# Design review: a minibinder for a ketosteroid isomerase-related protein

Target, the ketosteroid isomerase-related protein from Blastochloris viridis: MDRSDVTQIILEAYDSRWRGDLEAALACFHPEVRISSLGDPEVVPFAGRYNGLDGLKVYLDRLGAWAQPVGPTLQDLIVDGTRAVVRWTMPVRSGRATEPAKLQFIDVVSLDHDLIVAVDQFLDTAAAARLFQDGGEGGGTRAVA

Starting binder, 70 residues: MENAKYIALVKDRVDPKMVYLALTDKDFNIVYYYGRVKIKDTLEEAKELKKKFPNAEPYLKDFEEILKLA

Structure prediction before any mutation:
């Protein structure tokens, strides 16, 4: 698998989830995928570990509950063999009216052949905690983050 | 985006009428993702991206291959 193959898979996985095509997004992931999002889930509601495609669905649902329907963007994709670093930004629904809030993520992604098998996600958890403490909305999802 | 060198296209594996449009550095790492666009709109959308990033050049191999599919 060369750099262009990895790039193709990453763009498909992230863009499909951002456009709300869950079936296309899930097709990019290994059945035994592991997602680790750094943080305390008592403070950052999507933080923690998620296993398998069912775990991925839970993760995407939790993160999507806070996402604006439009606006996630990718600012950097670095590929080294079967690993990639994805820097991306998600506009967040906020109870505050003064300014749009955004969270920036760094995802370290590992592939097994053409499937994502691991994602280790990092973010500014202090910023996330402030946003989610101030009036976040849970439950319904409008878009997948 | 001082390291943007190419306007690049990446094929969609599932829908042959769609492509991903992005800027890359000289080593083809993406440094800005524009979006998923229809093949028929690729030239127009690339021109808009070029206006924002005038130092980036279309990667001609990508554009030649995509135009064959159109």
């Amino acid at each position: 698998m060369d750099r262009s193959d990895v790039t193709q898979i990453i763009l498909e996985a992230y863009d499909s989830r951002w456009r709300g095509d869950l079936e296309a997004a899930l097709a990019c992931f290994h059945p035994e995928v592991r997602i680790s999002s750094l943080g305390d889930p008592e403070v950052v509601p999507f933080a923690g570990r998620y296993n398998g495609l069912d775990g991925l669905k839970v993760y995407l649902d939790r993160l999507g509950a806070w996402a604006q329907p439009v606006g996630p963007t990718l600012q950097d994709l670095i590929v080294d063999g079967t690993r990639a670093v994805v820097r991306w930004t998600m506009p967040v629904r906020s109870g505050r009216a003064t300014e749009p809030a955004k969270l920036q993520f760094i995802d370290v992604v590992s592939l097994d052949h053409d499937l994502i098998v691991a994602v280790d996600q990092f973010l500014d958890t202090a910023a996330a905690a402030r946003l989610f403490q101030d009036g976040g909305e849970g439950g319904g999802t409008r878009a997948v983050a | 985006m001082e390291n943007a060198k190419y306007i690049a296209l990446v094929k969609d594996r599932v829908d042959p009428k769609m492509v991903y449009l992005a800027l890359t550095d000289k080593d083809f790492n993406i440094v800005y993702y524009y979006g998923r666009v229809k093949i028929k709109d690729t030239l127009e959308e690339a021109k808009e991206l070029k206006k924002k990033f005038p130092n980036a050049e279309p990667y001609l191999k990508d554009f030649e291959e995509i135009l064959k599919l159109a």

The site spans a helical face of the target, including T7, Q8, L11, E12, D15 and R19, and a neighboring strand from L74 to V79. The binder meets the helix with residues 10–13 and Y20, while its third strand, carrying N29, I30, Y33 and R36, runs along the target strand and also reaches the helix.

All structures and outcomes here are computed predictions, with no measured affinity behind them. Each round makes substitutions in the binder and is compared with the parent sequence, the best design so far.

## Round 1: R13Y+R36L

R13Y+R36L gives a far poorer predicted binder, with no reliable pose. In the parent sequence, loop residue R13 forms salt bridges with target E12 and D114, while R36 lies against target D15, close to the like-charged R19. Removing both arginines may weaken attraction to this acidic surface, but their effects cannot be separated.

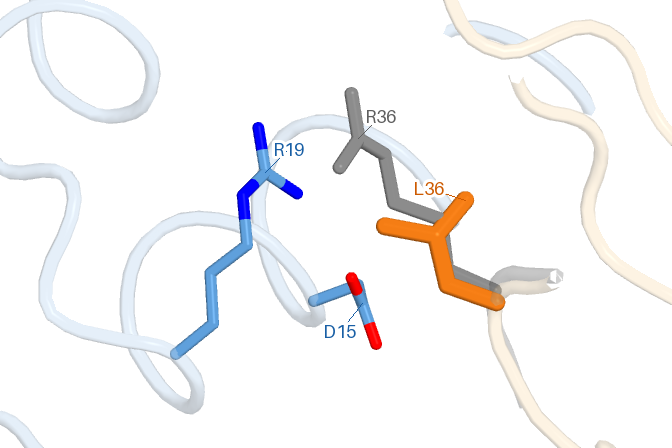
R36L laid onto the parent's pose near target D15 and R19, with the old side chain gray, the new one orange and target residues blue. Dashes in these pictures mark polar contacts in a single prediction; the text goes by what most predictions agree on, which may be fewer bonds.

## Round 2: I30A

I30A is far inferior by the score, and the complex cannot be modelled with confidence. I30 sits against target T7, L11 and L77 and pairs its backbone with L77. Alanine is probably too small to fill this largely hydrophobic space.

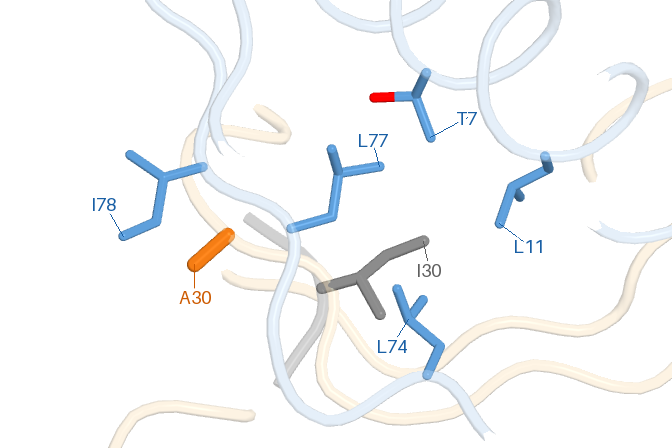
I30A with target T7, L11, L74, L77 and I78.

## Round 3: N29Y+I30V

With N29Y+I30V, predicted binding is much poorer and no dependable pose emerges. N29 hydrogen-bonds to target R3 and the backbone of V79, a geometry tyrosine is unlikely to reproduce. Valine also shortens the neighboring hydrophobic side chain, so neither substitution can be blamed alone.

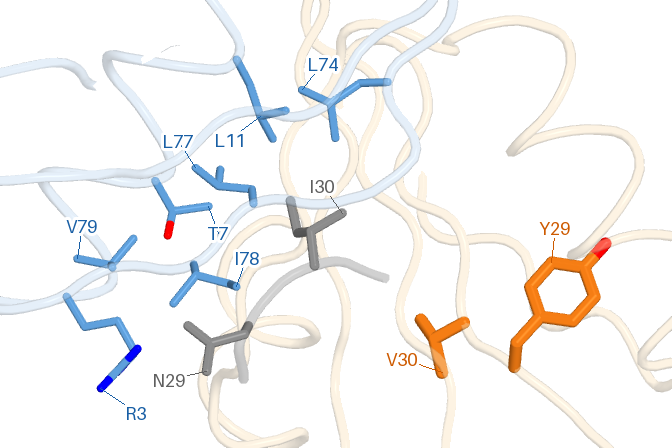
N29Y+I30V laid onto the parent's pose near target R3, L11, L77 and V79.

## Round 4: V10F

V10F is superior by the score and becomes the parent sequence. In the first strand, valine touches target Q8 and L11; phenylalanine keeps L11 and reaches R3 and T7. The ring plausibly covers more of the helix. Target R3 also trades its hydrogen bond with binder N29 for contact with binder F28 and a salt bridge to binder D62.

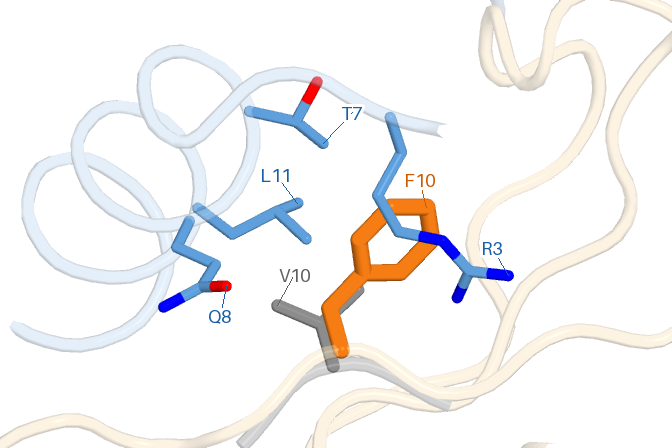
V10F with target R3, T7, Q8 and L11.

## Round 5: Y33D

Y33D makes a much poorer predicted binder, whose placement is uncertain. Y33 rests against target L11, D15 and L74, hydrogen-bonds to D15 and pairs its backbone with L74. Aspartate removes the ring and would put negative charge beside D15; both probably hurt.

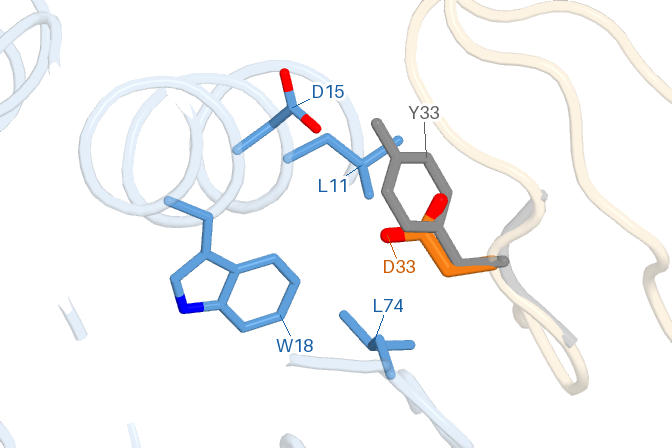
Y33D laid onto the parent's pose near target L11, D15, W18 and L74.

## Round 6: K11Y+N29M

The score rates K11Y+N29M far inferior. K11 only grazes target Q8 and E12, whereas Y11 makes a backbone hydrogen bond to Q8. M29 meets target R3 and pairs backbones with V79, replacing asparagine's contacts. The binder shifts, and its I30 loses target T7, L11 and the backbone pairing with L77, which may outweigh the new bonds.

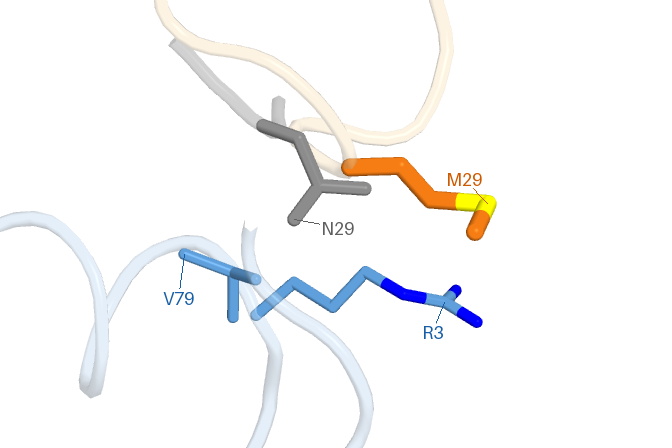
N29M near target R3 and V79, with the old binder laid onto the new pose.

## Round 7: Y59Q

Y59Q leaves the score essentially level and is not kept. The loop tyrosine only brushes target R3, and glutamine makes no lasting contact. R3 returns to binder N29 and leaves F28 and D62, suggesting that these arrangements are roughly interchangeable.

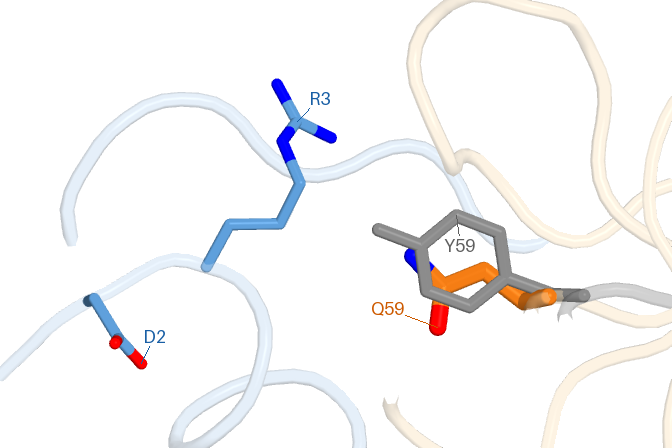
Y59Q with target D2 and R3.

## Round 8: R13K+Y32R

R13K+Y32R is a far poorer predicted binder. K13 keeps the backbone hydrogen bond to target E12 but loses the salt bridges to E12 and D114. R32 gives up tyrosine's slight contact with target L74 and Q75. Binder R36 also leaves target D15, and the cause cannot be assigned to either substitution.

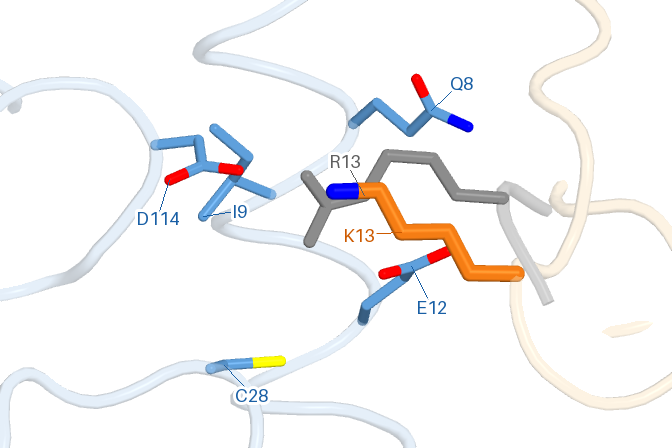
R13K with target Q8, I9, E12 and D114.

## Round 9: Y33D+Y59I

Y33D+Y59I comes out far inferior by the score and yields no trustworthy pose. Losing Y33's fit against target L11, D15 and L74 is enough to explain this, given round 5. Isoleucine at the peripheral position 59 offers no rescue.

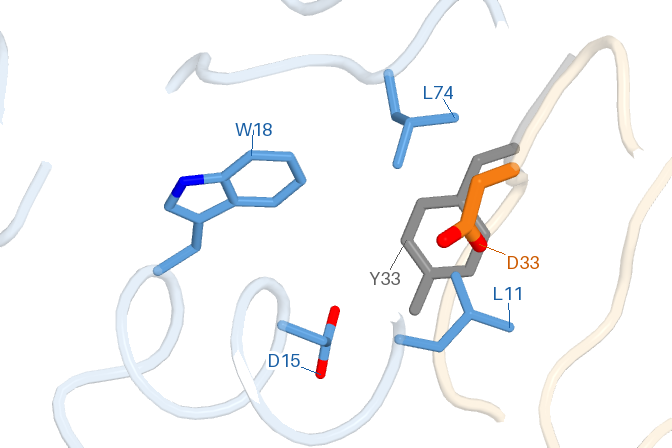
Y33D laid onto the parent's pose beside target L11, D15, W18 and L74.

## Round 10: F28R+I30Q

Predicted binding is poorer with F28R+I30Q. Position 28 exchanges contact with target R3 for a backbone hydrogen bond to T7. Q30 leaves isoleucine's place among target T7, L11, L74 and L77, instead hydrogen-bonding to D76 and touching I78. The pose shifts and the L77 backbone pairing disappears, consistent with a polar side chain fitting this hydrophobic patch badly.

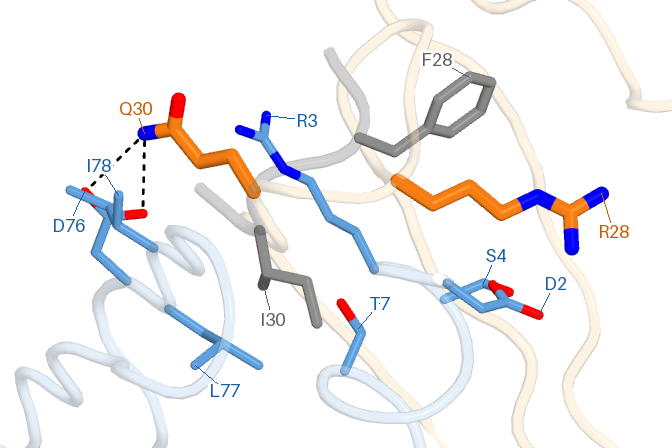
F28R+I30Q with target R3, T7, D76, L77 and I78.

## Round 11: D12W

D12W is far inferior by the score. Loop residue D12 sits near the like-charged target E12; tryptophan removes that repulsion, lies against E12 and hydrogen-bonds to it. Binder R36 switches from nonpolar contact to a salt bridge with target D15. These contacts do not explain the decline, though the bulky indole may strain the loop.

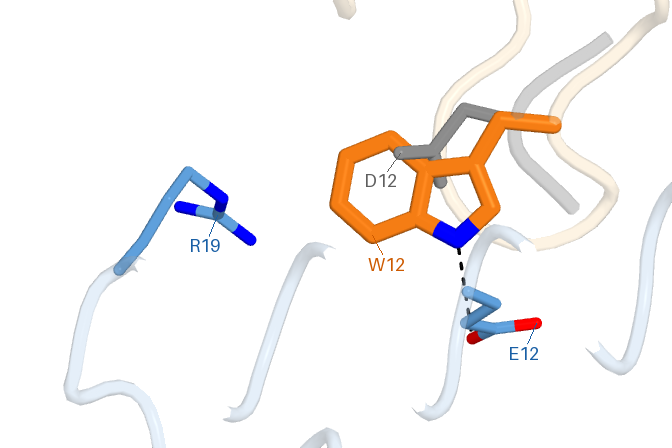
D12W with target E12 and R19.

## Round 12: D12S+L60E

D12S+L60E scores on a par with the parent sequence, which stays. Serine replaces repulsion from target E12 with a hydrogen bond, while helical position 60 has no steady target contact before or after. Binder V14 and Y20 gain contacts with E12, but the salt bridges from binder R13 to E12 and binder D62 to target R3 go, perhaps offsetting the gains.

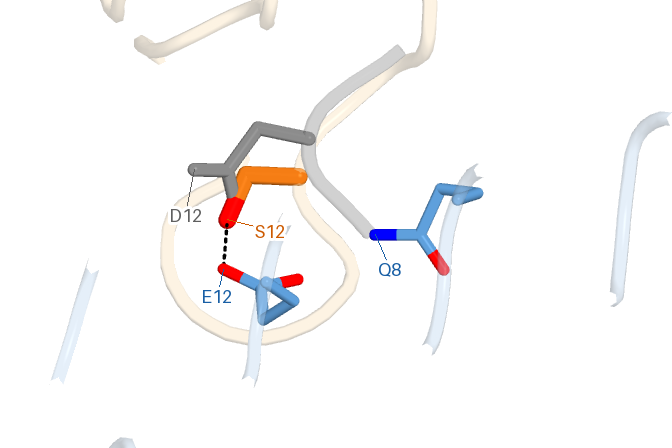
D12S with target Q8 and E12.

## Round 13: N29T

N29T produces a much poorer predicted binder. Threonine still touches target I78 but loses the hydrogen bond to the V79 backbone. Asparagine's longer amide side chain probably secures this end of the strand. Binder F28 and D62 also lose target R3, but that costs little in round 7.

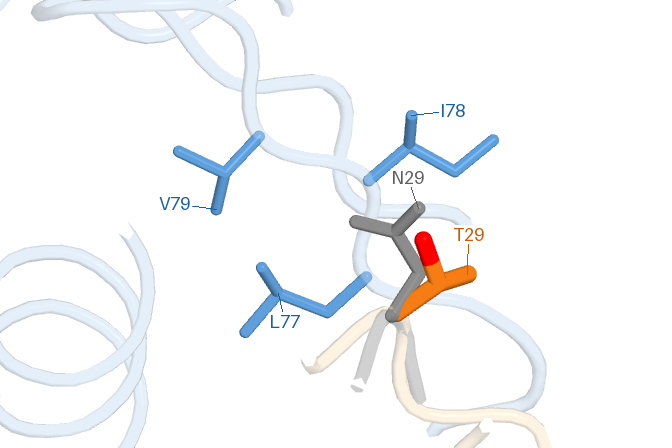
N29T with target L77, I78 and V79.

## Round 14: D12S+I30V

D12S+I30V is a better predicted binder and becomes the parent sequence. S12 again hydrogen-bonds to target E12, with the same surrounding gains as in round 12. V30 gives up target T7 and L11, which binder F10 also covers, but retains L74, L77 and the backbone pairing. Comparison with round 12 hints that valine helps, although L60E could have masked a benefit from serine there.

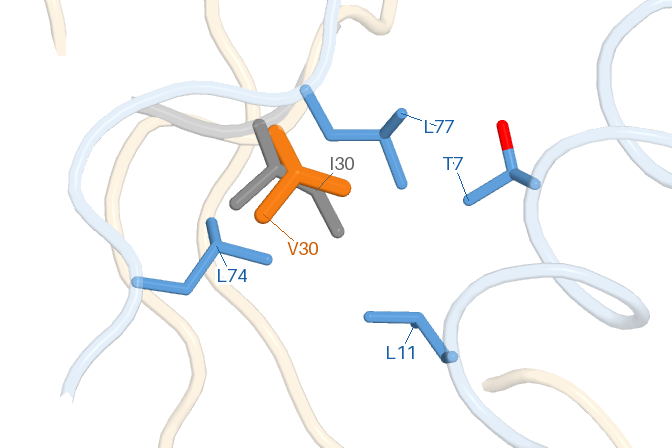
I30V with target T7, L11, L74 and L77.

## Round 15: F28G+Y59S

By the score, F28G+Y59S is superior, and both substitutions carry forward. F28 only skims target R3, G28 skims R3 and T7, and position 59 stays off the target. Binder Y33 regains a contact with target W18 seen in the starting design. Removing peripheral bulk may let the strand settle, but the contacts explain little.

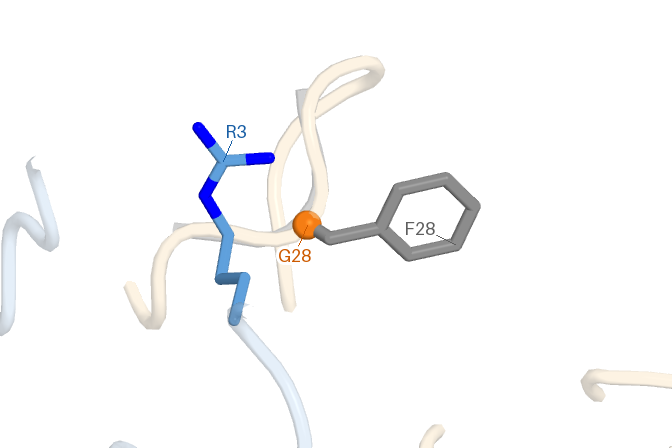
F28G with target R3.

## Round 16: Y32F

Y32F makes no real difference to the score, so tyrosine stays. Both rings touch target L74 only lightly, with phenylalanine also grazing Q75. The hydroxyl appears dispensable.

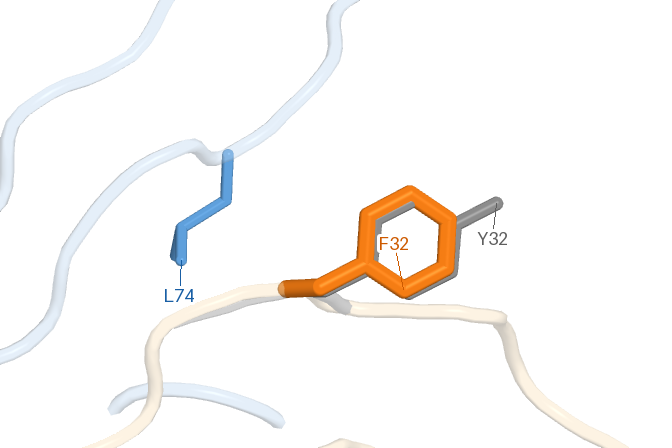
Y32F with target L74.

## Round 17: F10Y+R13N

F10Y+R13N is about as good a predicted binder as the parent sequence and is not adopted. Y10 matches phenylalanine's contacts with target S4, T7, Q8 and L11. N13 keeps the hydrogen bond to target Q8 and the backbone bond to E12, but loses arginine's salt bridges, now with D5 and D114. Those bridges seem unnecessary here, so their loss may not explain rounds 1 and 8.

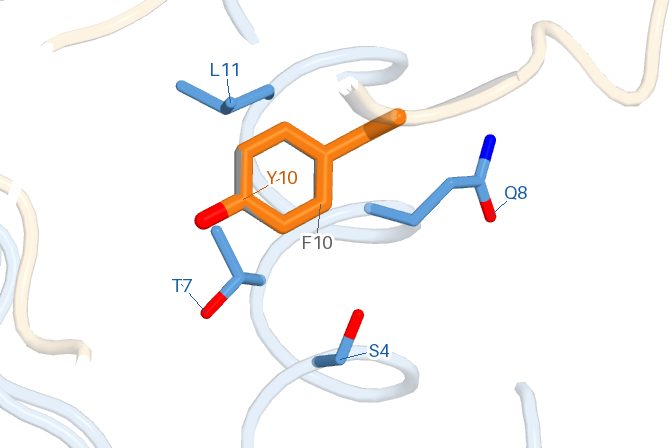
F10Y with target S4, T7, Q8 and L11.

## Round 18: S12L+V30F

S12L+V30F proves far inferior by the score. Leucine cannot make serine's side-chain hydrogen bond to target E12. F30 touches target L74, D76 and L77 but loses the backbone pairing, and binder N29 lets go of target I78 and V79. The ring may wedge the strands apart, though leucine could share the blame.

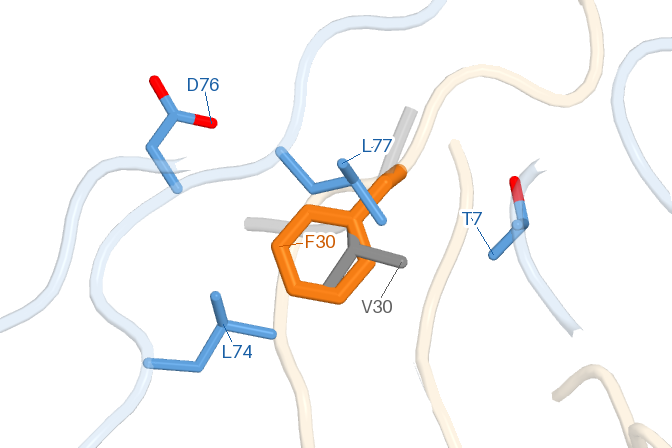
V30F with target T7, L74, D76 and L77.

## Round 19: F10H+Y20R

F10H+Y20R is a far poorer predicted binder, without a credible pose. F10 covers the target helix from S4 to L11, while Y20, in the second strand, lies over target L11, E12 and D15 and hydrogen-bonds to E12. More polar replacements probably cover L11 poorly, though neither is tested alone.

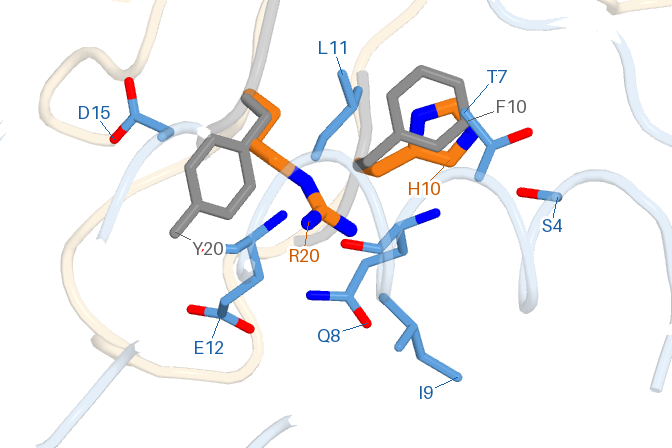
F10H+Y20R laid onto the parent's pose near target T7, Q8, L11, E12 and D15.

## The best design

The best design comes from round 15 and carries V10F+D12S+F28G+I30V+Y59S. It is a far better predicted binder than the starting sequence, and its interface is modelled with confidence.

Final sequence: MENAKYIALFKSRVDPKMVYLALTDKDGNVVYYYGRVKIKDTLEEAKELKKKFPNAEPSLKDFEEILKLA

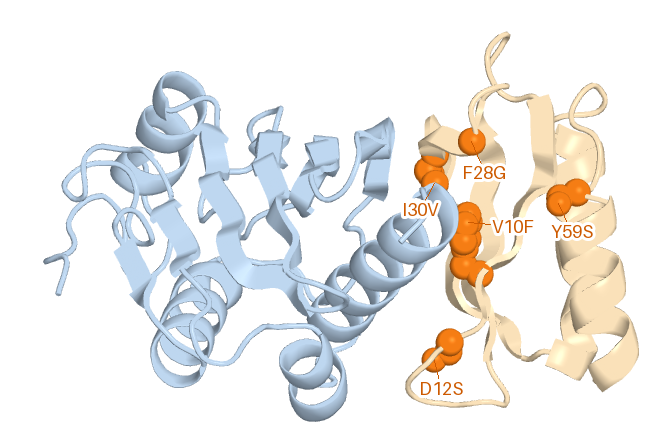
The final complex, with the target pale blue, the binder pale orange and side chains that differ from the start as orange spheres.

## What the predictions favor

The predictions favor aromatic cover around target L11: phenylalanine or tyrosine at binder position 10, with Y20 and Y33 alongside, hydrogen-bonding to target E12 and D15 respectively. Aspartate at 33 is strongly disfavored.

Along the target strand, they favor asparagine at binder position 29 to reach the V79 backbone, and valine or isoleucine at 30 to contact L74 and L77 while preserving backbone pairing. Alanine at 30 and threonine at 29 each score badly alone; glutamine and phenylalanine at 30 do so in combinations.

Facing target E12, a small polar residue such as serine suits binder position 12, and bulky hydrophobic ones are best avoided. Position 13 accepts arginine or, alongside Y10, asparagine, both hydrogen-bonding to target Q8 and E12. Peripheral positions 28 and 59 can be small. Overall, the predictions favor keeping the strand pairing and the cover over L11 ahead of adding new polar contacts.